Q: The target is a putative DNA-binding protein from Pseudomonadaceae with a helix-turn-helix domain, and the sequence may be only one domain of it. The binder is a nanobody. Residues are numbered sequentially along each chain as shown.
Target sequence: MKAIRKHERLTQQEICELLEISISTWKKYEAAIIEMGLPPIMKICNHPRLKKYTLWLMTGDTAPDCGQISPL
Starting binder sequence: QVQLVESGGGLVQAGGSLRLSCAASGSISSFNRYGWYRQAPGKERELVAAISRSGSTNYADSVKGRFTISRDNAKNTVYLQMNSLKPEDTAVYYCNFYQVILSVDSVRYGYYWGKGTPVTVSS

Modelled complex:
Amino acid sequence: MKAIRKHERLTQQEICELLEISISTWKKYEAAIIEMGLPPIMKICNHPRLKKYTLWLMTGDTAPDCGQISPL
Amino acid sequence: QVQLVESGGGLVQAGGSLRLSCAASGSISSFNRYGWYRQAPGKERELVAAISRSGSTNYADSVKGRFTISRDNAKNTVYLQMNSLKPEDTAVYYCNFYQVILSVDSVRYGYYWGKGTPVTVSS
Repeated sequence: MKAIRKHERLTQQEICELLEISISTWKKYEAAIIEMGLPPIMKICNHPRLKKYTLWLMTGDTAPDCGQISPL
Repeated sequence: QVQLVESGGGLVQAGGSLRLSCAASGSISSFNRYGWYRQAPGKERELVAAISRSGSTNYADSVKGRFTISRDNAKNTVYLQMNSLKPEDTAVYYCNFYQVILSVDSVRYGYYWGKGTPVTVSS
């Protein structure tokens, strides 16, 4: 979660606004305090700005020729 | 929790070779992506090489043909063989392992960094 936000140069507040997730919940995801269920993952994977991380987020792989990148 | 320890860095003359090792405190077979990154003073950290669980590799353009990433699951270690070293390769080298653990209704992520091993290439 944090890697994606940092690579996009977004604050926690800004990414929460993009994804419509509460900042308290987002902070727990970044600290690995709670597991992520499917709904917040689908918000990331379907977001036009963030969907480029989908393959990495779910598998660790990348496909730059197909527009799928790692945030690090 | 998995701990990563890099080794094999040091001082080497241009044209020389080094082999970096990243030893894990536990099994590495469950990770999804294994990577080497480097950071020179005053520069951003950059990807050097990555290998996936399936064996697919990915290299920065600046190191292609000179560096080789590999892993040994039996030894819980990932290697970076660095050949034909240049002064521009001078940096602190970090290993990083990425893990995605799927369950029926959730996902858990692991993202682990080593402490780094310095590499200096003299001209």
All structures here are modelled, and each effect on binding is a computed judgment, based on how a structure prediction model scored the interface, not a measurement. First, assess whether R33D in CDR1 together with S106I in CDR3 damages binding to the target.

A: It does; binding is predicted to suffer, and the starting design stays the current lead. R33D reverses a charge, and S106I trades a small polar side chain for a greasy one. The model places neither the starting design nor this variant reliably on the target, so contacts can't explain the drop or say which substitution matters more.

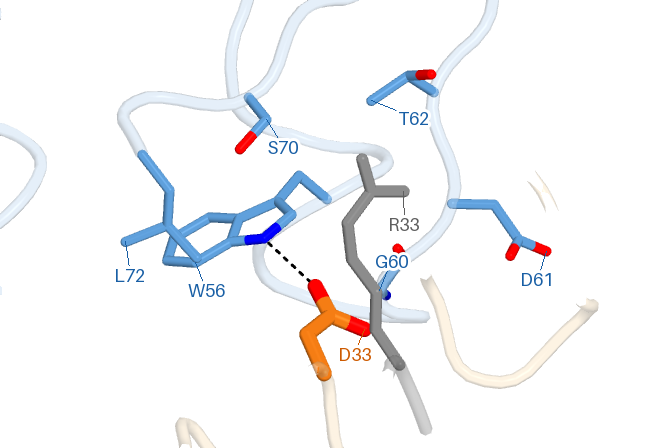
R33D in close-up, with the old side chain in gray, the new one in orange, and target residues including Trp56, Gly60 and Asp61 in blue. The close-ups each come from a single predicted structure, whose polar contacts are dashed; a bond that most other predictions lack is treated as absent in the text.

Q: Would ordering Y109W, a single substitution in CDR3, give me a better binder than I have now?

A: No, an equivalent binder, as far as the prediction goes, so the lead doesn't change. Tyr and Trp are both large aromatics carrying one polar group, which may be why the exchange is neutral. There is still no dependable placement to test that against.

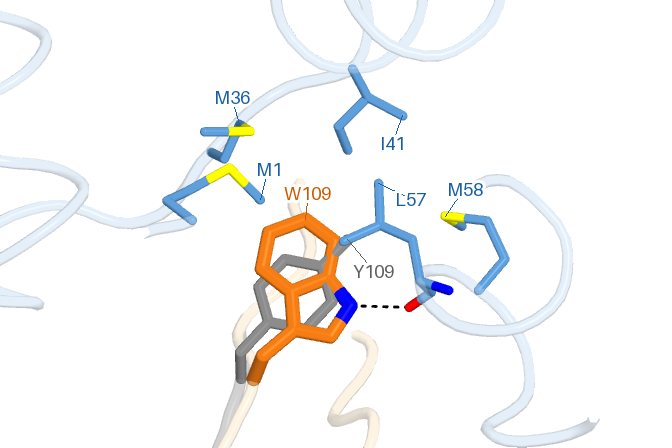
Y109W in close-up, with target residues Met1, Met36, Ile41, Leu57 and Met58.

Q: Should I prioritize a variant with N32T in CDR1, N58M in CDR2, and Y98T and Y111P in CDR3?

A: No, deprioritize it; predicted binding falls, and the starting design remains the lead. Two of the four substitutions remove a Tyr, and with it a broad aromatic surface that can also hydrogen-bond. That is a plausible cost, but the four changes arrive together and the model gives no trustworthy contacts before or after.

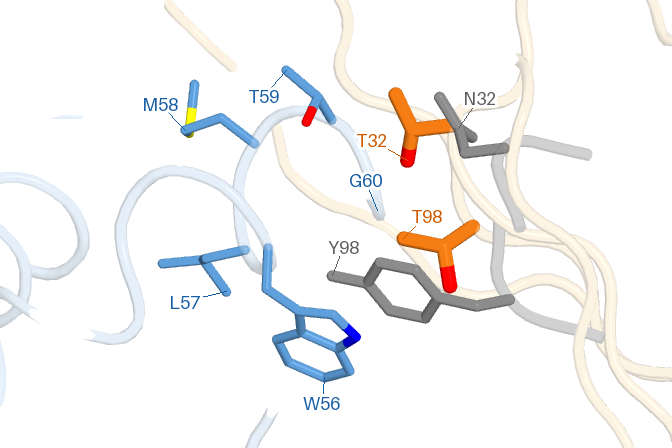
N32T and Y98T in close-up, with target residues Trp56, Leu57, Met58, Thr59 and Gly60.

Q: I'm worried that Y98E plus Y111F, both in CDR3, might wreck binding. Should I be?

A: Yes, binding is predicted to worsen, so neither is carried forward. Y111F is the milder change, losing only a hydroxyl, while Y98E replaces an aromatic ring with a negative charge. Y98E is therefore the likelier culprit, but the pair isn't separated, and the interface is too uncertain to settle it.

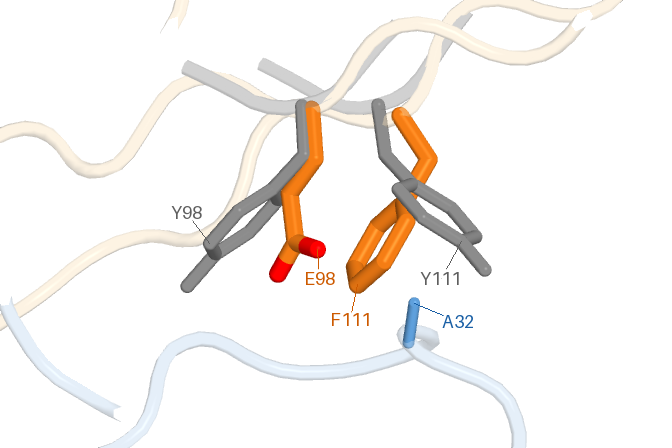
Y98E and Y111F in close-up, the old binder laid onto the new pose, with target residue Ala32.

Q: Assess whether N32F and R33K, neighbors in CDR1, damage binding to the target.

A: They do; the variant is predicted to bind less well, and the lead stands. R33K keeps the positive charge, so charge alone doesn't account for the result. N32F gives up a polar amide for a bulky greasy ring, which may hurt, but no reliable contacts exist to confirm it.

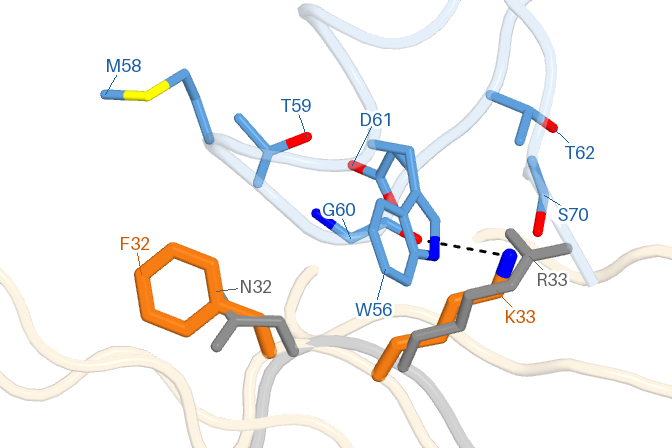
N32F and R33K in close-up, with target residues including Trp56, Met58, Thr59 and Gly60.

Q: Would ordering S52Y in CDR2 with S106L in CDR3 give me a better binder than I have now?

A: No, a worse binder, by prediction, and the starting design is still the lead. Both substitutions replace a small polar Ser with something much larger. Crowding is possible at either site, but without a confident placement the contacts can't show where the trouble lies.

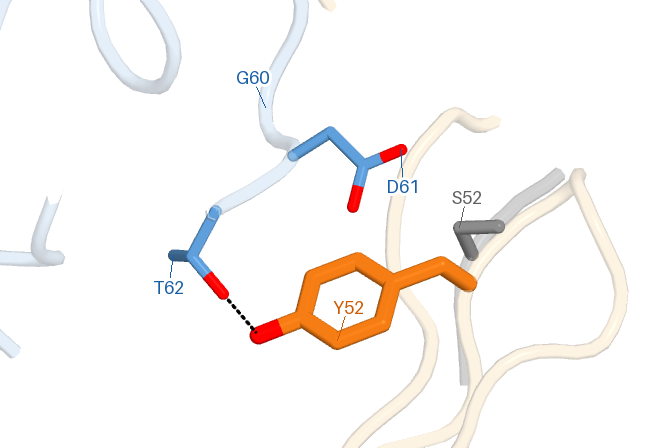
S52Y in close-up, with target residues Gly60, Asp61 and Thr62.

Q: Should I prioritize Y109F in CDR3 when choosing which binders to make?

A: Yes, prioritize it; binding is predicted to rise, and this variant becomes the current lead. The model now commits to a placement. Phe109 sits among the target's Met1, Ile34, Met36, Ile41, Leu57 and Met58, and its backbone hydrogen-bonds with the backbone of Ile34. Those neighbors are nearly all greasy, so the likely gain is a ring with no polar group to bury. Tyr has a hydroxyl and Trp a ring nitrogen, which fits Y109W having brought no benefit.

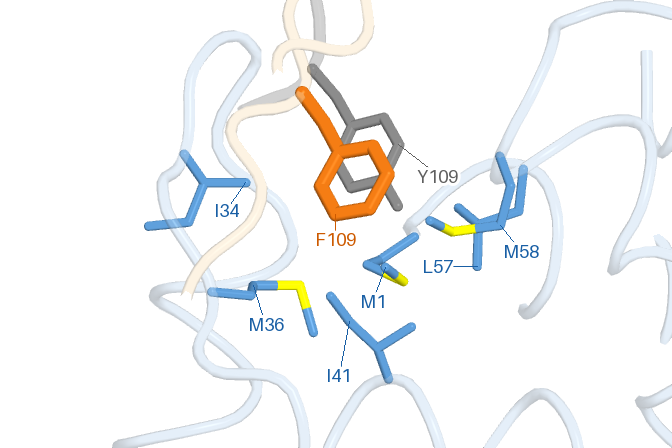
Y109F in close-up, with target residues Met1, Ile34, Met36, Ile41, Leu57 and Met58.

Q: I'm worried that R33Q in CDR1 with F109Y in CDR3 might wreck binding. Should I be?

A: Yes, binding is predicted to worsen sharply, so the lead keeps Arg33 and Phe109. In the lead, Arg33 rests against the target's Gly60 and Phe109 fills the greasy pocket. In the variant the confident placement disappears, and both sets of contacts go with it. F109Y simply undoes the last improvement, so it probably carries much of the loss; R33Q's share is unclear from this pair.

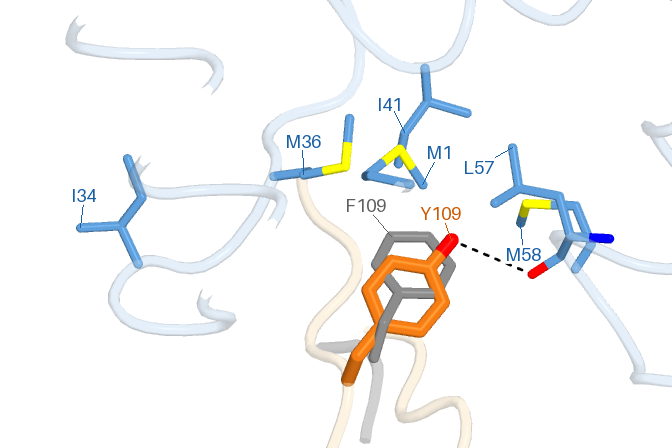
F109Y in close-up, with target residues Met1, Ile34, Met36, Ile41, Leu57 and Met58.

Q: Assess whether N32Y in CDR1 and Y112M in CDR3 damage binding to the target.

A: They do; predicted binding falls steeply, and the lead is unchanged. In the lead, the Asn32 side chain hydrogen-bonds to the backbone of the target's Thr59 and lies against that residue, while Tyr112 covers Ile33. Neither contact survives with confidence. A bulky Tyr may not be able to stand in for the compact amide of Asn, but Y112M could be contributing too.

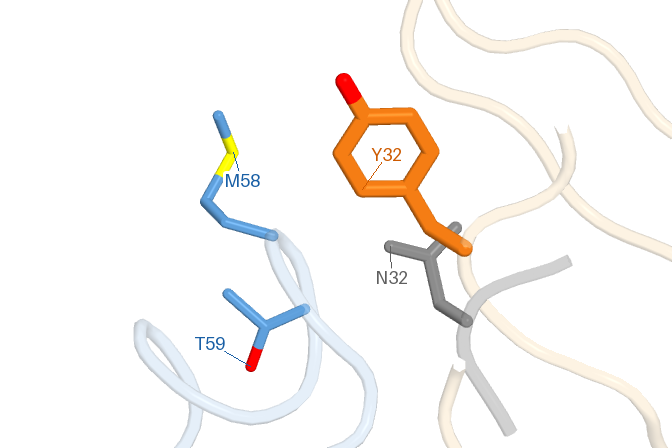
N32Y in close-up, with target residues Met58 and Thr59.

Q: Would ordering a CDR3 variant with S103D, S106D, R108S and F109M give me a better binder than I have now?

A: No, a much worse binder, according to the prediction, and none of the four is kept. In the lead, Ser106 hydrogen-bonds to the target's Glu35, Ser103 only grazes that same residue, Arg108 lies against Ile33, and Phe109 fills the greasy pocket. All of this is lost from view. Two new Asp residues near a Glu would be expected to repel it, though losing Phe109's ring could matter as much.

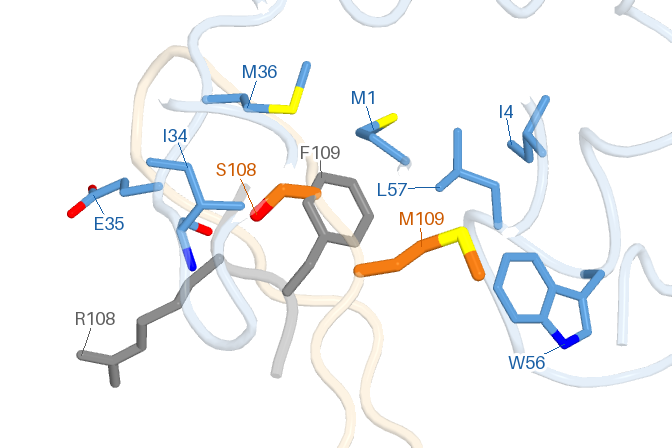
R108S and F109M in close-up, the variant laid onto the earlier design's pose, with target residues including Ile34, Glu35, Met36 and Leu57.

Q: Should I prioritize R33Q on its own?

A: No particular reason; predicted binding is unchanged, and the lead keeps Arg33. Gln33 leaves Gly60 and instead hydrogen-bonds to and lies against the target's Trp56. Nearby, Ser54 gains a hydrogen bond to Asp61, Ser52 touches Asp61 and Leu47 reaches Leu72, while Tyr98 loses its contact with Gly60. The new contacts seem to offset the lost ones. This also suggests that F109Y, not R33Q, did most of the harm when the two were paired.

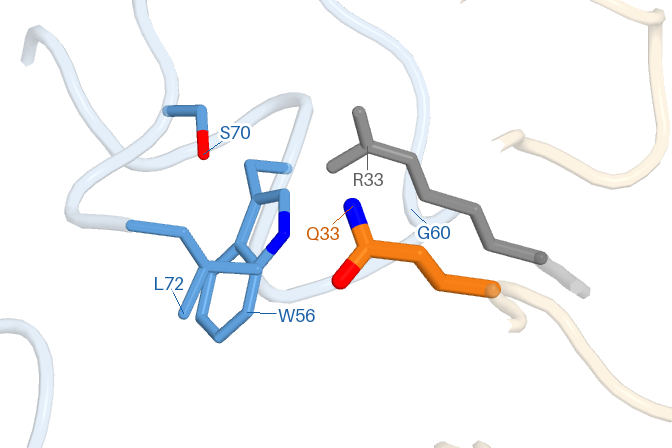
R33Q in close-up, with target residues Trp56, Gly60, Ser70 and Leu72.

Q: I'm worried Y111A in CDR3 might wreck binding. Should I be?

A: Yes, binding is predicted to worsen, though not to collapse, and Tyr111 stays in the lead. The backbone at 111 still hydrogen-bonds with the backbone of the target's Ala32. What goes is the Tyr side chain's contact with Trp56. Ala is probably too small to replace that surface.

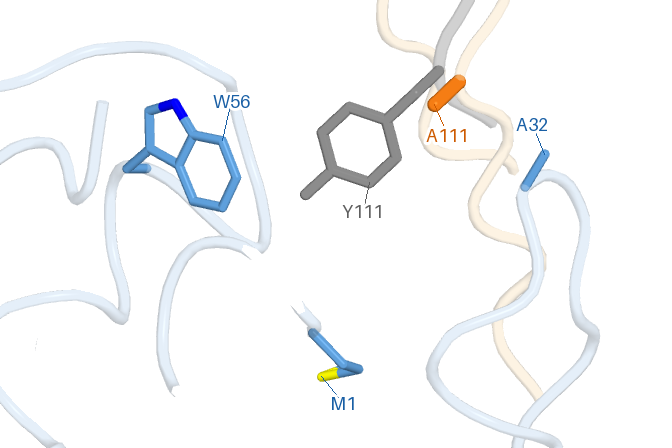
Y111A in close-up, with target residues Met1, Ala32 and Trp56.

Q: Assess whether adding Y98H to Y111A damages binding to the target.

A: It does; the pair is predicted to bind far less well than the lead, a bigger drop than Y111A alone produces. Tyr98 in the lead hydrogen-bonds through its side chain to the backbone of the target's Leu57 and lies against Leu57 and Gly60. With both substitutions the placement is no longer reliable. His is smaller and more polar than Tyr, and probably a poorer match for that surface.

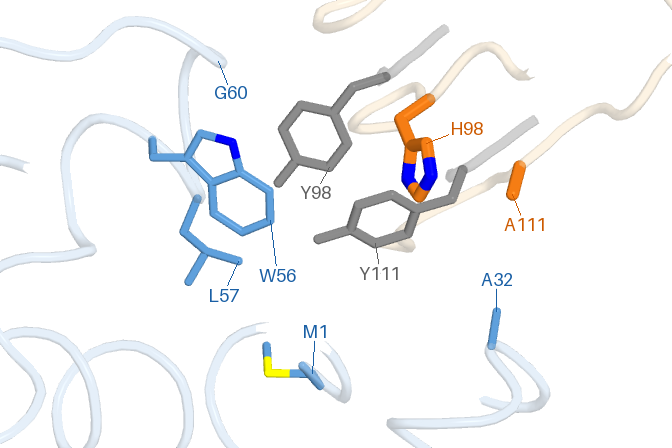
Y98H and Y111A in close-up, with target residues Met1, Ala32, Trp56, Leu57 and Gly60.

Q: Would ordering R33W, S52A, Y98L and F109Y together give me a better binder than I have now?

A: No, a worse binder, by prediction, and the lead holds. The lead's contacts from Arg33 to Gly60, Tyr98 to Leu57 and Gly60, and Phe109 to the greasy pocket all drop out, as does a hydrogen bond from Ser52 to the target's Asp61. Ala and Leu can't make side-chain hydrogen bonds, and F109Y has already proved costly in the predictions. The shares can't be divided further.

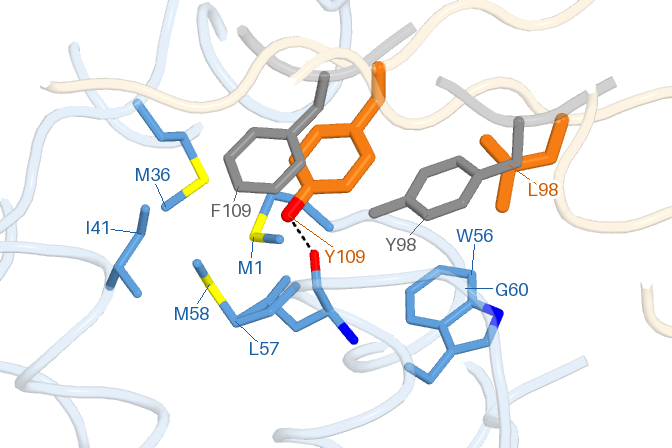
Y98L and F109Y in close-up, with target residues including Met36, Trp56, Leu57 and Gly60.

Q: Should I prioritize L102Y with Y111L, both in CDR3?

A: Yes, prioritize it; predicted binding rises by a large margin, and the variant becomes the current lead, with Phe109 retained. Leu102 had only a glancing contact with the target's Met58. Tyr102 lies firmly against it, and its side chain hydrogen-bonds to the Met58 backbone. Leu111 keeps the backbone hydrogen bond with Ala32 but exchanges Trp56 for Leu72, a greasy partner for a greasy side chain. Both changes look favorable, but they are not tested apart.

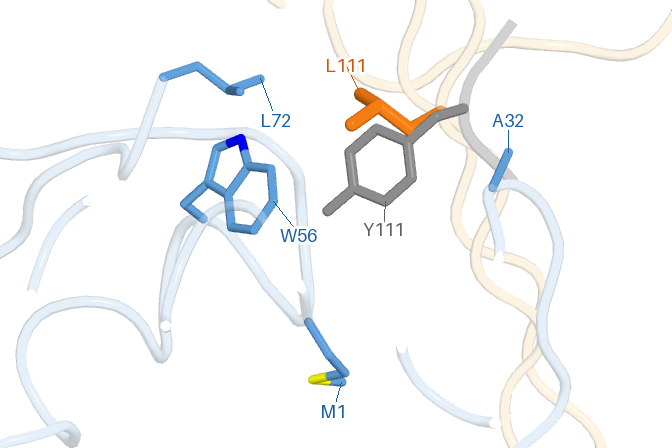
Y111L in close-up, with target residues Met1, Ala32, Trp56 and Leu72.

Q: I'm worried Y112W in CDR3 might wreck binding. Should I be?

A: No, it seems to leave predicted binding alone, and the lead keeps Tyr112. Both Tyr and Trp lie against the target's Ile33. One large aromatic apparently covers that greasy residue about as well as another.

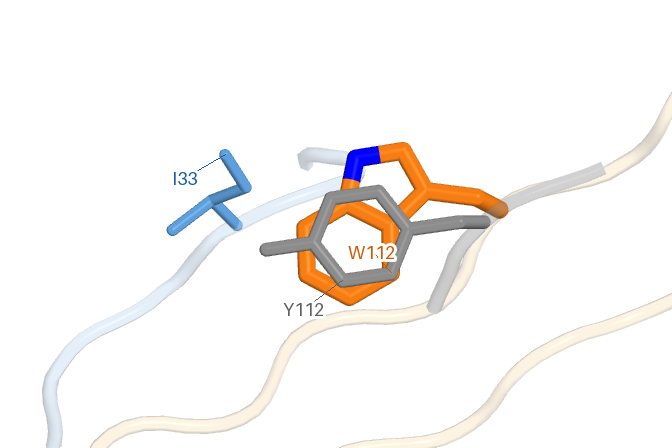
Y112W in close-up, with target residue Ile33.

Q: Assess whether L111F damages binding to the target.

A: It does; binding is predicted to suffer badly, so Leu111 stays. Phe111 still touches the target's Leu72, but the backbone hydrogen bond with Ala32 is gone. The disturbance spreads: Phe109 loses its backbone hydrogen bond and its contact with Ile34, and Arg108 loses Ile33. Since Phe is just as greasy as Leu, its bulk is the likelier problem.

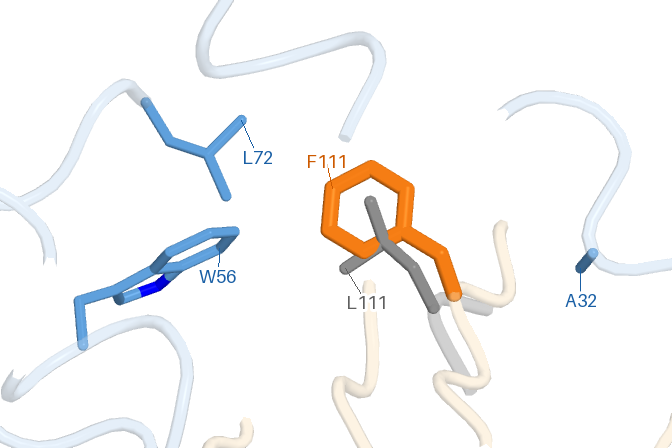
L111F in close-up, with target residues Ala32, Trp56 and Leu72.

Q: Would ordering S52G in CDR2 with F109R, L111V and Y112H in CDR3 give me a better binder than I have now?

A: No, a far worse binder, the prediction says, and nothing is carried forward. Ser52's hydrogen bond to Asp61, Phe109's pocket contacts, Leu111's contacts with Ala32 and Leu72, and Tyr112's contact with Ile33 all vanish along with the confident placement. Putting a charged Arg among greasy residues is the most obvious liability, but four changes share the blame.

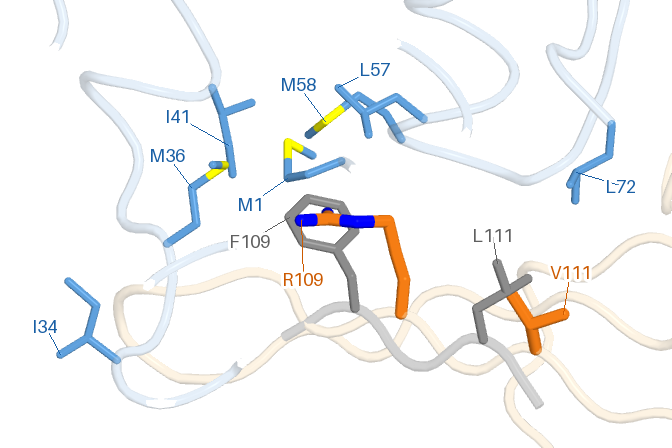
F109R and L111V in close-up, with target residues including Ile34, Met36, Leu57 and Leu72.

Q: Should I prioritize a CDR3 variant with I101T, S103R, V104P and D105Y?

A: Yes, prioritize it; binding is predicted to improve, and this variant becomes the current lead. Ser103 had no steady contact, whereas Arg103 forms a salt bridge with the target's Glu35. Positions 101 and 104 have no steady contact before or after, and 105 only brushes Gly37 and Leu38 in both versions. Arg108 loses its contact with Ile33. The opposite charges at 103 and Glu35 offer the clearest explanation, but the other three substitutions may contribute.

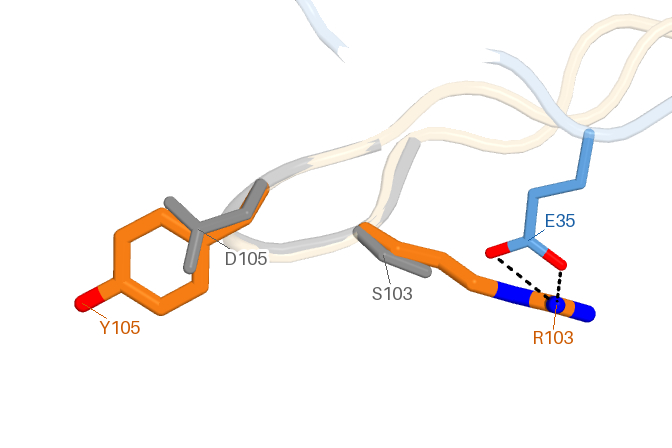
S103R and D105Y in close-up, with target residue Glu35.

Q: Which design is the overall best, and what does this target want from a binder?

A: The best is that last variant, predicted to bind far better than the starting design. It combines Y109F, L102Y, Y111L, I101T, S103R, V104P and D105Y.
Final binder sequence: QVQLVESGGGLVQAGGSLRLSCAASGSISSFNRYGWYRQAPGKERELVAAISRSGSTNYADSVKGRFTISRDNAKNTVYLQMNSLKPEDTAVYYCNFYQVTYRPYSVRFGLYWGKGTPVTVSS

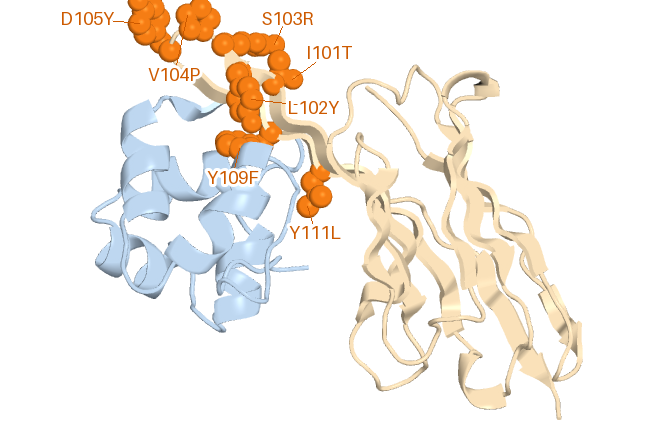
The whole final complex, with the target in pale blue, the binder in pale orange, and the side chains that differ from the start as orange spheres.

A: The predictions favor a greasy, aromatic CDR3 core with polar contacts around it. Position 109 is the anchor: Phe suits the pocket formed by Met1, Ile34, Met36, Ile41, Leu57 and Met58. Tyr is worse there, Trp showed no gain over Tyr, and Met and Arg appeared only in failing combinations.

Position 111 favors a mid-sized greasy side chain. Leu reaches Leu72 and keeps the backbone hydrogen bond with Ala32; Phe in its place is predicted to be much worse, and Ala was worse than the original Tyr. At 112, a large aromatic over Ile33 is enough, either Tyr or Trp.

Tyr at 98 and 102 combines ring contact with side-chain hydrogen bonds to the backbones of Leu57 and Met58. Every replacement tried at 98 came in a losing combination, and the benefit at 102 came alongside Y111L. In CDR1, Asn32 hydrogen-bonds to the Thr59 backbone, and its replacements also lost, though never alone. Arg33 can become Gln without predicted cost.

Near Glu35, the predictions favor a positive charge at 103 and a small polar Ser at 106. Avoid adding negative charge there, a caution that rests on chemistry and one combined variant. The framework's Glu44, which pairs with the target's Arg9, was never varied, so keeping it is simply the cautious choice.